Scientist: The target is an ABM domain-containing protein from Oceanospirillaceae, possibly just one domain of it. What is the site like?

Colleague: It spans helix, strand and loop, with exposed hydrophobic side chains among acidic ones. Every structure and change in binding we discuss is computed, not measured.

Scientist: Here is the target: MTDSHLSNTSFLWVSAGLTVPEDKNPQTASEELAKLRLATIEEVGCFQFEVKPHNDNPRKFTLWEKWTDQEALTQHFQEPHTLHYLSLELTQVDYIEKLGDTL

And the starting design, an 84-residue minibinder: QSLIARLLRAAEEGRDYVPLFKELIALSEKAFRKMLQEEGYSPENVENAVRMFRKIKKLVKKGKADMARNAEIMVRLLSSLKNQ

The two are predicted to dock like this:
């Protein structure tokens, strides 16, 4: 059990931006991201995994995620459903930001 | 004196709470839900905790549960939801 006062918040929040490359189909990416979400919310360490399409750009998605801690996020990137999605190369990561709990 | 209250108190005091968690996860989903309601969790927070309980029970049934890790996750969730 770590006792922290700054770097060990109760949860790890993540904001991520994804873009579907020009040679990939955004409808396919949307469908596969929905499948990724359904599998990801079954991970014990996942408290939130929302995939939001941009209103003005059908190739862009914003993800809002909440994890128990860094270990949970690391495990997520090792899950078969995550590795499968990444293997499809349907999106490029524009950013991933690791954030603390709401003030 | 509920299992939830005892679990959270043990965690706050730095005591080994895994045995209490094992008792908690052995409850039926209905019993767990009722205990949360009696502890005063909001309806939304009850359902959030039940969803986590259900995920952990699925792993226990498959013999794949890491009980110490899952106990830590449940304690963090329940503490966070209690303070809302």
């Amino acid at each position: 059990m770590t006792d922290s006062h700054l770097s060990n918040t109760s949860f790890l929040w993540v904001s991520a931006g994804l873009t579907v490359p020009e040679d990939k189909n955004p409808q396919t990416a949307s469908e596969e991201l929905a499948k990724l979400r359904l599998a990801t919310i079954e991970e014990v360490g996942c408290f939130q995994f929302e995939v939001k399409p941009h209103n003005d750009n059908p190739r862009k998605f914003t993800l809002w995620e909440k994890w128990t801690d860094q270990e949970a996020l690391t495990q997520h990137f090792q899950e078969p459903h995550t590795l499968h999605y990444l293997s499809l190369e349907l999106t490029q990561v524009d950013y991933i930001e690791k954030l603390g709990d709401t003030l | 004196q509920s299992l939830i209250a005892r679990l959270l108190r043990a965690a706050e005091e730095g005591r080994d709470y895994v045995p209490l968690f094992k008792e908690l996860i052995a409850l039926s989903e209905k019993a767990f839900r009722k205990m949360l309601q009696e502890e005063g969790y909001s309806p939304e927070n009850v359902e959030n905790a039940v969803r986590m309980f259900r995920k952990i029970k699925k792993l226990v049934k498959k013999g794949k549960a890491d009980m110490a890790r899952n106990a830590e996750i449940m304690v963090r969730l329940l503490s966070s939801l209690k303070n809302q």

How do they meet?

Colleague: In the model, the binder's helices 4 and 5 cover target F11, V44 and F47, with target E42, D69 and E71 nearby. This is our first baseline, and a design replaces the baseline only by improving on it.

Scientist: Is Y17H+L77Q+S80D predicted to impair binding?

Colleague: Yes, predicted binding is impaired. Binder D80 gains a salt bridge to target K66, and position 17 makes no steady contact either way. Q77 still lies against target F47, but binder M52 loses V44 and F47. A polar glutamine may suit that aromatic surface less than leucine, though the mutations aren't tested separately.

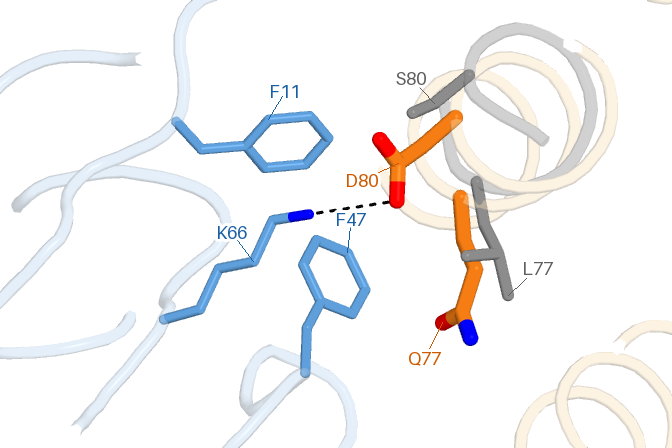
S80D and L77Q near target F11, F47 and K66, with old side chains gray, new ones orange and target residues blue. Dashes in these pictures mark polar contacts in a single prediction; the description keeps to bonds found in a majority of the models.

Scientist: Is R51E+L59A+R76A+L77I predicted to be the better binder?

Colleague: No, it's predicted to be far worse, and the model cannot place it reliably. In the baseline, binder R51 hydrogen-bonds to the backbone of target I41 and F47, and R76 to that of S10 and T68. Removing both arginines beside an acidic surface is a plausible cause, but the two leucines change as well.

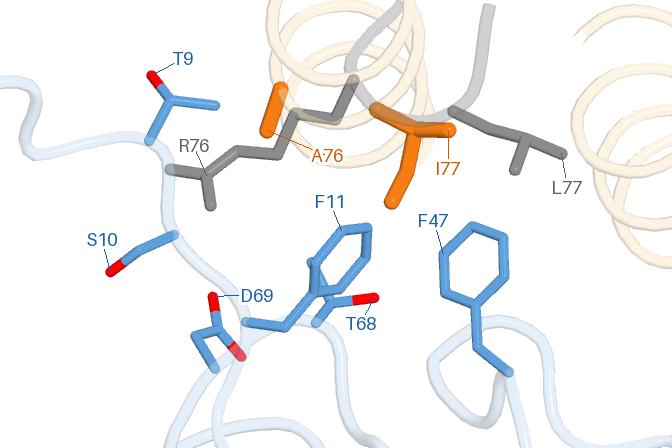
R76A and L77I with target S10, F11, F47, T68 and D69.

Scientist: How does predicted binding shift, if at all, with L59K?

Colleague: It shifts downward. Binder L59 only grazes target V44, whereas the lysine rests against it and the binder settles into a different position. Binder E72 also moves away from the like charge of target D69. Those contacts sound helpful, so they don't explain the decline.

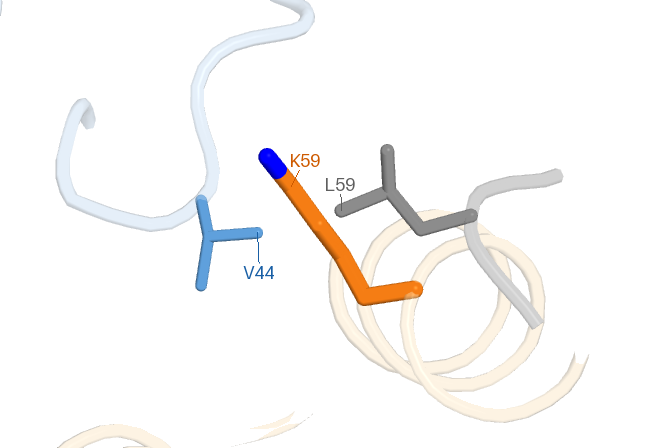
L59K beside target V44.

Scientist: Would you label Y17H+I56L+E72K a predicted gain, a loss or neutral?

Colleague: A large loss, with no dependable binding arrangement. Lysine at binder position 72 should remove the repulsion with target D69. But I56 sits against target V44, and leucine's different branching may fit poorly there. With Y17H also present, the cause stays open.

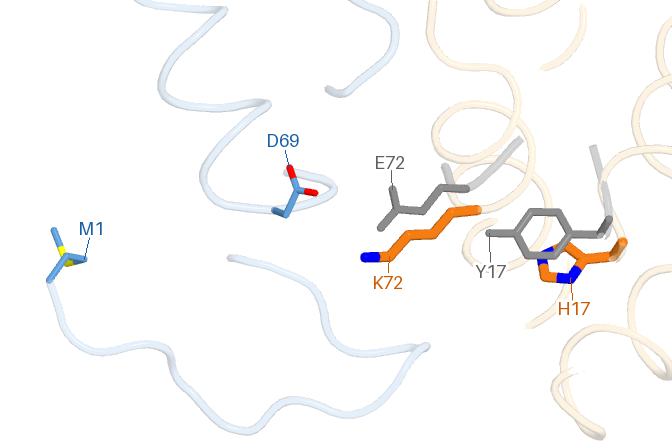
E72K and Y17H with target M1 and D69.

Scientist: Should we expect R69K+E72R+S80D to impair binding?

Colleague: Yes, the model has it binding less well. The binder moves, and its R72 forms a salt bridge with target E71. However, binder R69's bridges to target D69 and E71 give way to a lysine hydrogen bond with Q75. Position 80 leaves target F11, and binder R76 loses the S10 backbone. The new charge pair may not cover those losses.

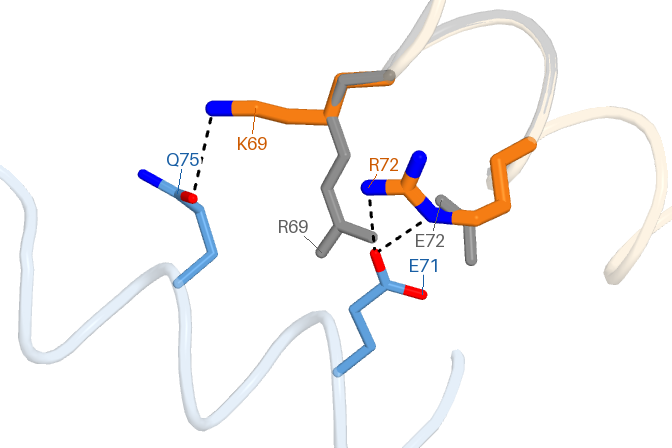
R69K and E72R near target E71 and Q75, with the old binder overlaid on the new pose.

Scientist: Does Y17F+R51H+K55I+S80Y come out as the better binder in the predictions?

Colleague: No, it comes out worse. Binder F17 reaches target L6, and Y80 lies against T9 and F11 while hydrogen-bonding to K66. But H51 loses the bond to target F47's backbone, and isoleucine cannot reproduce binder K55's hydrogen bonds to the backbone of I41, E43 and C46. I suspect those bonds outweigh the added aromatic contact.

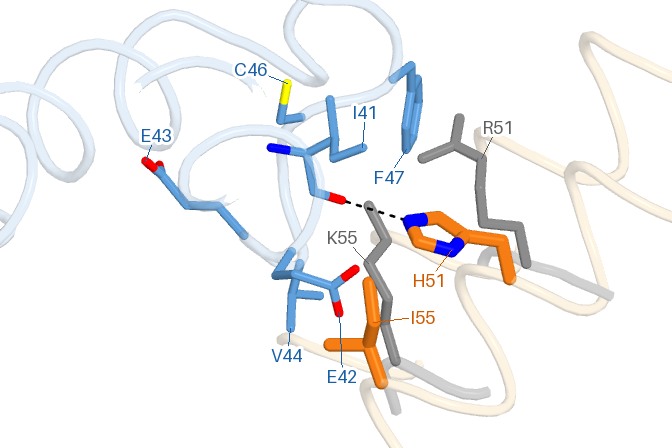
K55I and R51H with target I41, E42, E43, V44, C46 and F47.

Scientist: Which way, if any, does K58R+K61E+E72R move computed binding?

Colleague: Upward, so it becomes the baseline. Binder R58 keeps the salt bridge to target E42, and position 61 stays clear of the target. Position 72 exchanges repulsion from target D69 for a bridge to E71. The binder shifts, bringing its N48 against target F11 and F47 and its R51 against F47, although its R69 loses target D69. The charge reversal looks sensible, but E72R also appeared in a weaker design, so it can't take sole credit.

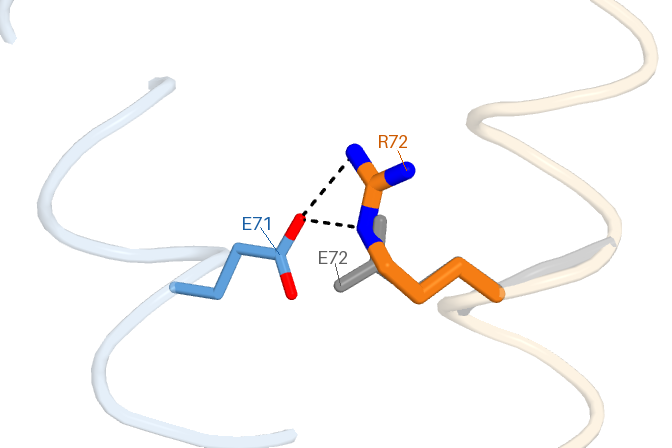
E72R beside target E71, with the old binder overlaid on the new pose.

Scientist: What is the prediction for N70D: gain, loss or neutral?

Colleague: A gain, and it joins the baseline. Asparagine and aspartate both merely brush target V44. Elsewhere, binder R69 trades a hydrogen bond with target Q75 for a salt bridge with E79, and binder K55 regains contact with E43. The benefit may be indirect, through the positioning of other side chains.

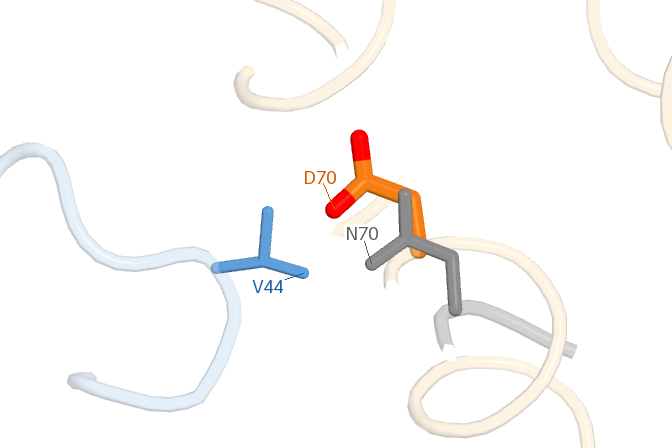
N70D beside target V44.

Scientist: Does Q84H impair binding in the model?

Colleague: No, predicted binding is left about intact. The binder's terminal glutamine skims target N8, while histidine rests on T9. A contact from a probably mobile chain end may be worth little. The baseline keeps Q84.

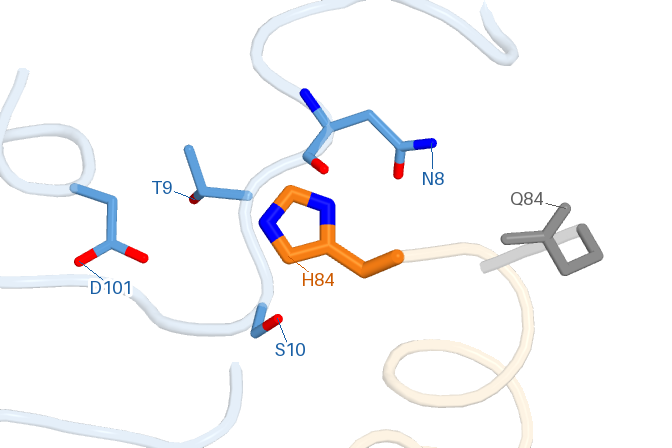
Q84H near target N8, T9 and S10, with the old binder overlaid on the new pose.

Scientist: Is N45F expected to be the better binder?

Colleague: No, it's expected to be worse. Neither side chain at this helix 4 position touches the target steadily, and the only new contact is binder L77 with target T68. The ring finds no partner on the target, but the contacts don't account for the drop.

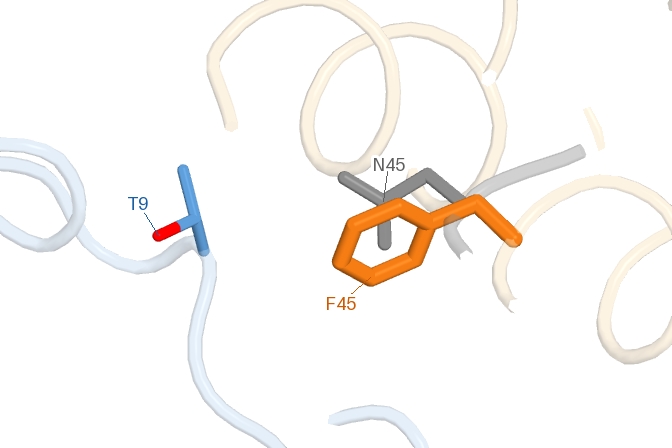
N45F with target T9.

Scientist: Can you tell me how modelled binding shifts with N45S+M52I+R69H?

Colleague: Sharply downward. Binder position 45 remains out of contact, and I52 touches target V44 and F47 as methionine did. Binder H69 gives up the salt bridge to target E79, and R76 loses its bridge to E71, though R72 gains one to target D69. Weaker charge pairing or isoleucine's stiffer shape could contribute.

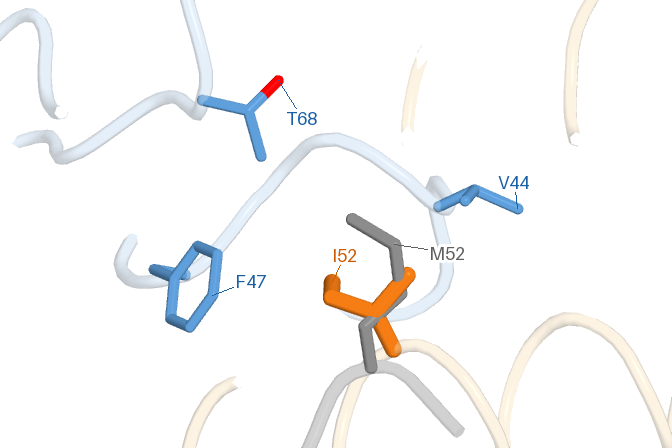
M52I with target V44, F47 and T68.

Scientist: How would you label the prediction for E12S+N48Y+L59K+I73A?

Colleague: A gain, and all four mutations enter the baseline. Binder Y48 keeps asparagine's contacts with target F11 and F47, and also leans on K66 and hydrogen-bonds to it. Tyrosine suits that spot, offering a ring to the phenylalanines and a hydroxyl to the lysine. Binder K59 meets target V44 as the smaller A73 withdraws, and position 12 stays off the interface. Binder Q84 gains a hydrogen bond to target S10, while R69 trades E79 for Q75. The tyrosine is an appealing explanation, but it isn't isolated. L59K alone hurt an earlier baseline, so its effect may depend on context or be outweighed here.

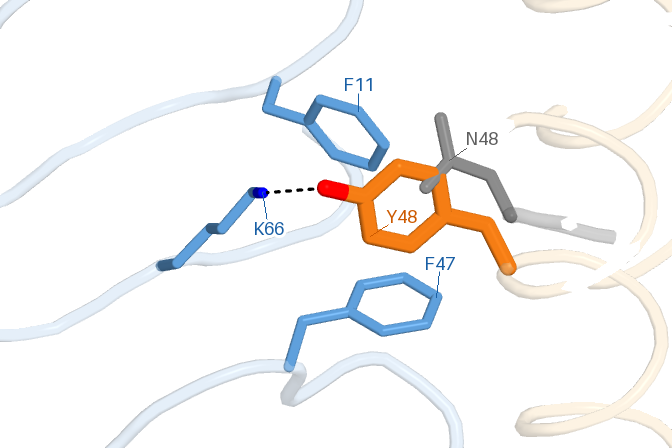
N48Y with target F11, F47 and K66.

Scientist: Is binding predicted to suffer with K55R+R58P+L77I?

Colleague: Yes, severely, and no reliable complex emerges. The mutations alter binder K55, which bonds to the target backbone, R58, which pairs with target E42, and L77, which covers F47. Proline is also likely to distort helix 4, but this design can't apportion the blame.

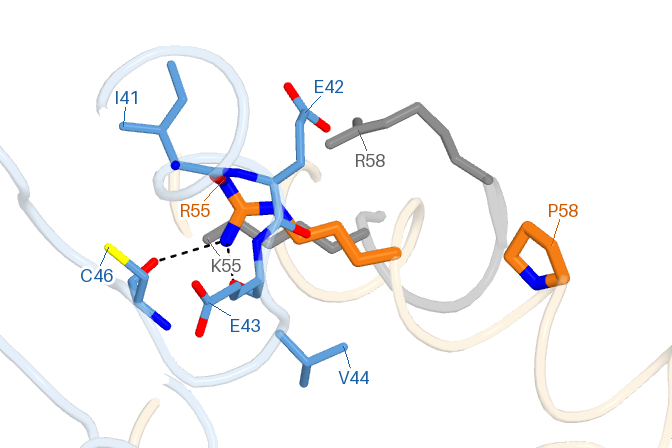
K55R and R58P with target I41, E42, E43, V44 and C46.

Scientist: Would R58S+R72D+N83S+Q84E be the better binder, going by the model?

Colleague: No, it's predicted to be comparable, so the baseline stands. Binder S58 loses the salt bridge to target E42, D72 faces the like charge of E71, and E84 loses the hydrogen bond to S10. Position 83 has no steady contact either way. These interactions seem dispensable here, perhaps because exposed polar groups are nearly as well satisfied by water.

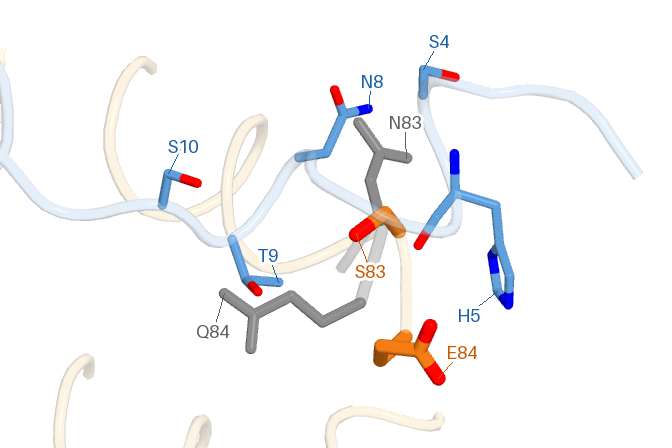
Q84E and N83S near target N8, T9 and S10.

Scientist: What shift, if any, is computed for K55R?

Colleague: A large downward one. Like lysine, the binder's arginine hydrogen-bonds to the backbone of target I41, E43 and C46 and lies against V44, so the contacts don't reveal why. My inference is that these backbone carbonyls fit lysine's compact ammonium group better than a broad, flat guanidinium. That also fits the weaker design with isoleucine, which offers them no donor.

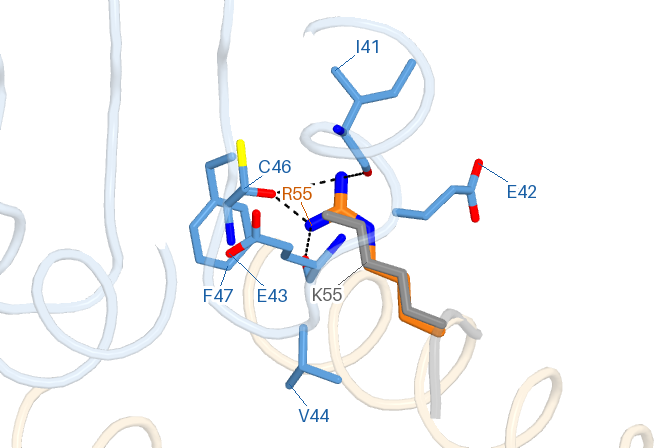
K55R with target I41, E42, E43, V44, C46 and F47.

Scientist: Is Y48W+R72Y+L77S a predicted gain, a loss or neutral?

Colleague: A large loss. Binder W48 keeps target F47 but loses F11 and K66. Y72 replaces the salt bridge to target E71 with a hydrogen bond to D69, and S77 hydrogen-bonds to T68. The binder shifts, its S80 gaining target T9 and F11 while R51 loses F47 and M52 loses V44. Since position 72 tolerated aspartate in another design, I suspect the poorer fit over the hydrophobic patch.

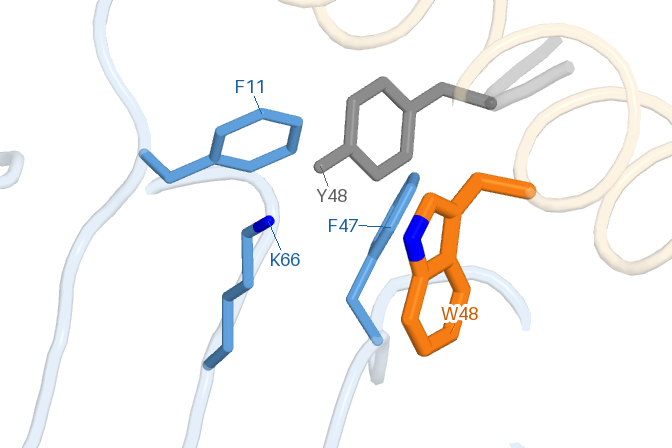
Y48W with target F11, F47 and K66.

Scientist: Which design is best overall?

Colleague: The one carrying E12S+N48Y+K58R+L59K+K61E+N70D+E72R+I73A. It is predicted to bind far better than the start, with a confidently modelled interface.

Its sequence is: QSLIARLLRAASEGRDYVPLFKELIALSEKAFRKMLQEEGYSPENVEYAVRMFRKIKRKVEKGKADMARDARAMVRLLSSLKNQ

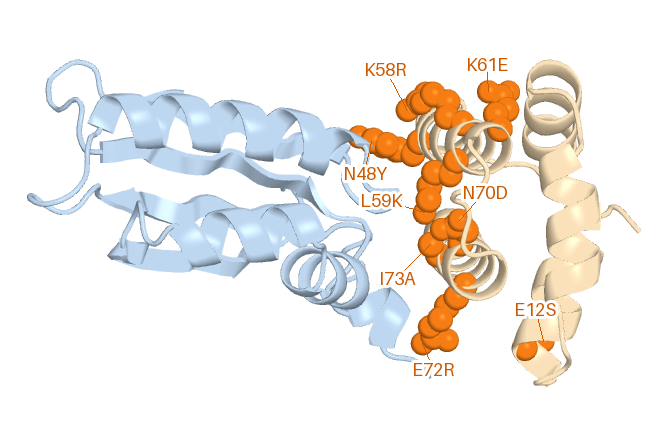
The final complex, with the target pale blue, the binder pale orange and side chains that differ from the start as orange spheres.

Scientist: So what does this target want from a binder?

Colleague: The predictions favor lysine at binder position 55, bonding to the backbone of target I41, E43 and C46. This is the clearest preference, since even arginine fares badly. They also favor covering the hydrophobic patch, with binder Y48 spanning target F11, F47 and K66, R51 and L77 on F47, L81 on F11, and M52 and I56 on V44. Support for those residues is less direct, because they change only in combinations or, for L81, not at all.

Around the patch, the best design sets binder R58, R72 and R76 against target E42, D69 and E71, though the bridges from 58 and 72 appear expendable. The predictions argue against replacing binder K55 or putting phenylalanine at 45, and more tentatively against polar residues at 77, proline in helix 4, and removing the arginines at 51, 69 and 76.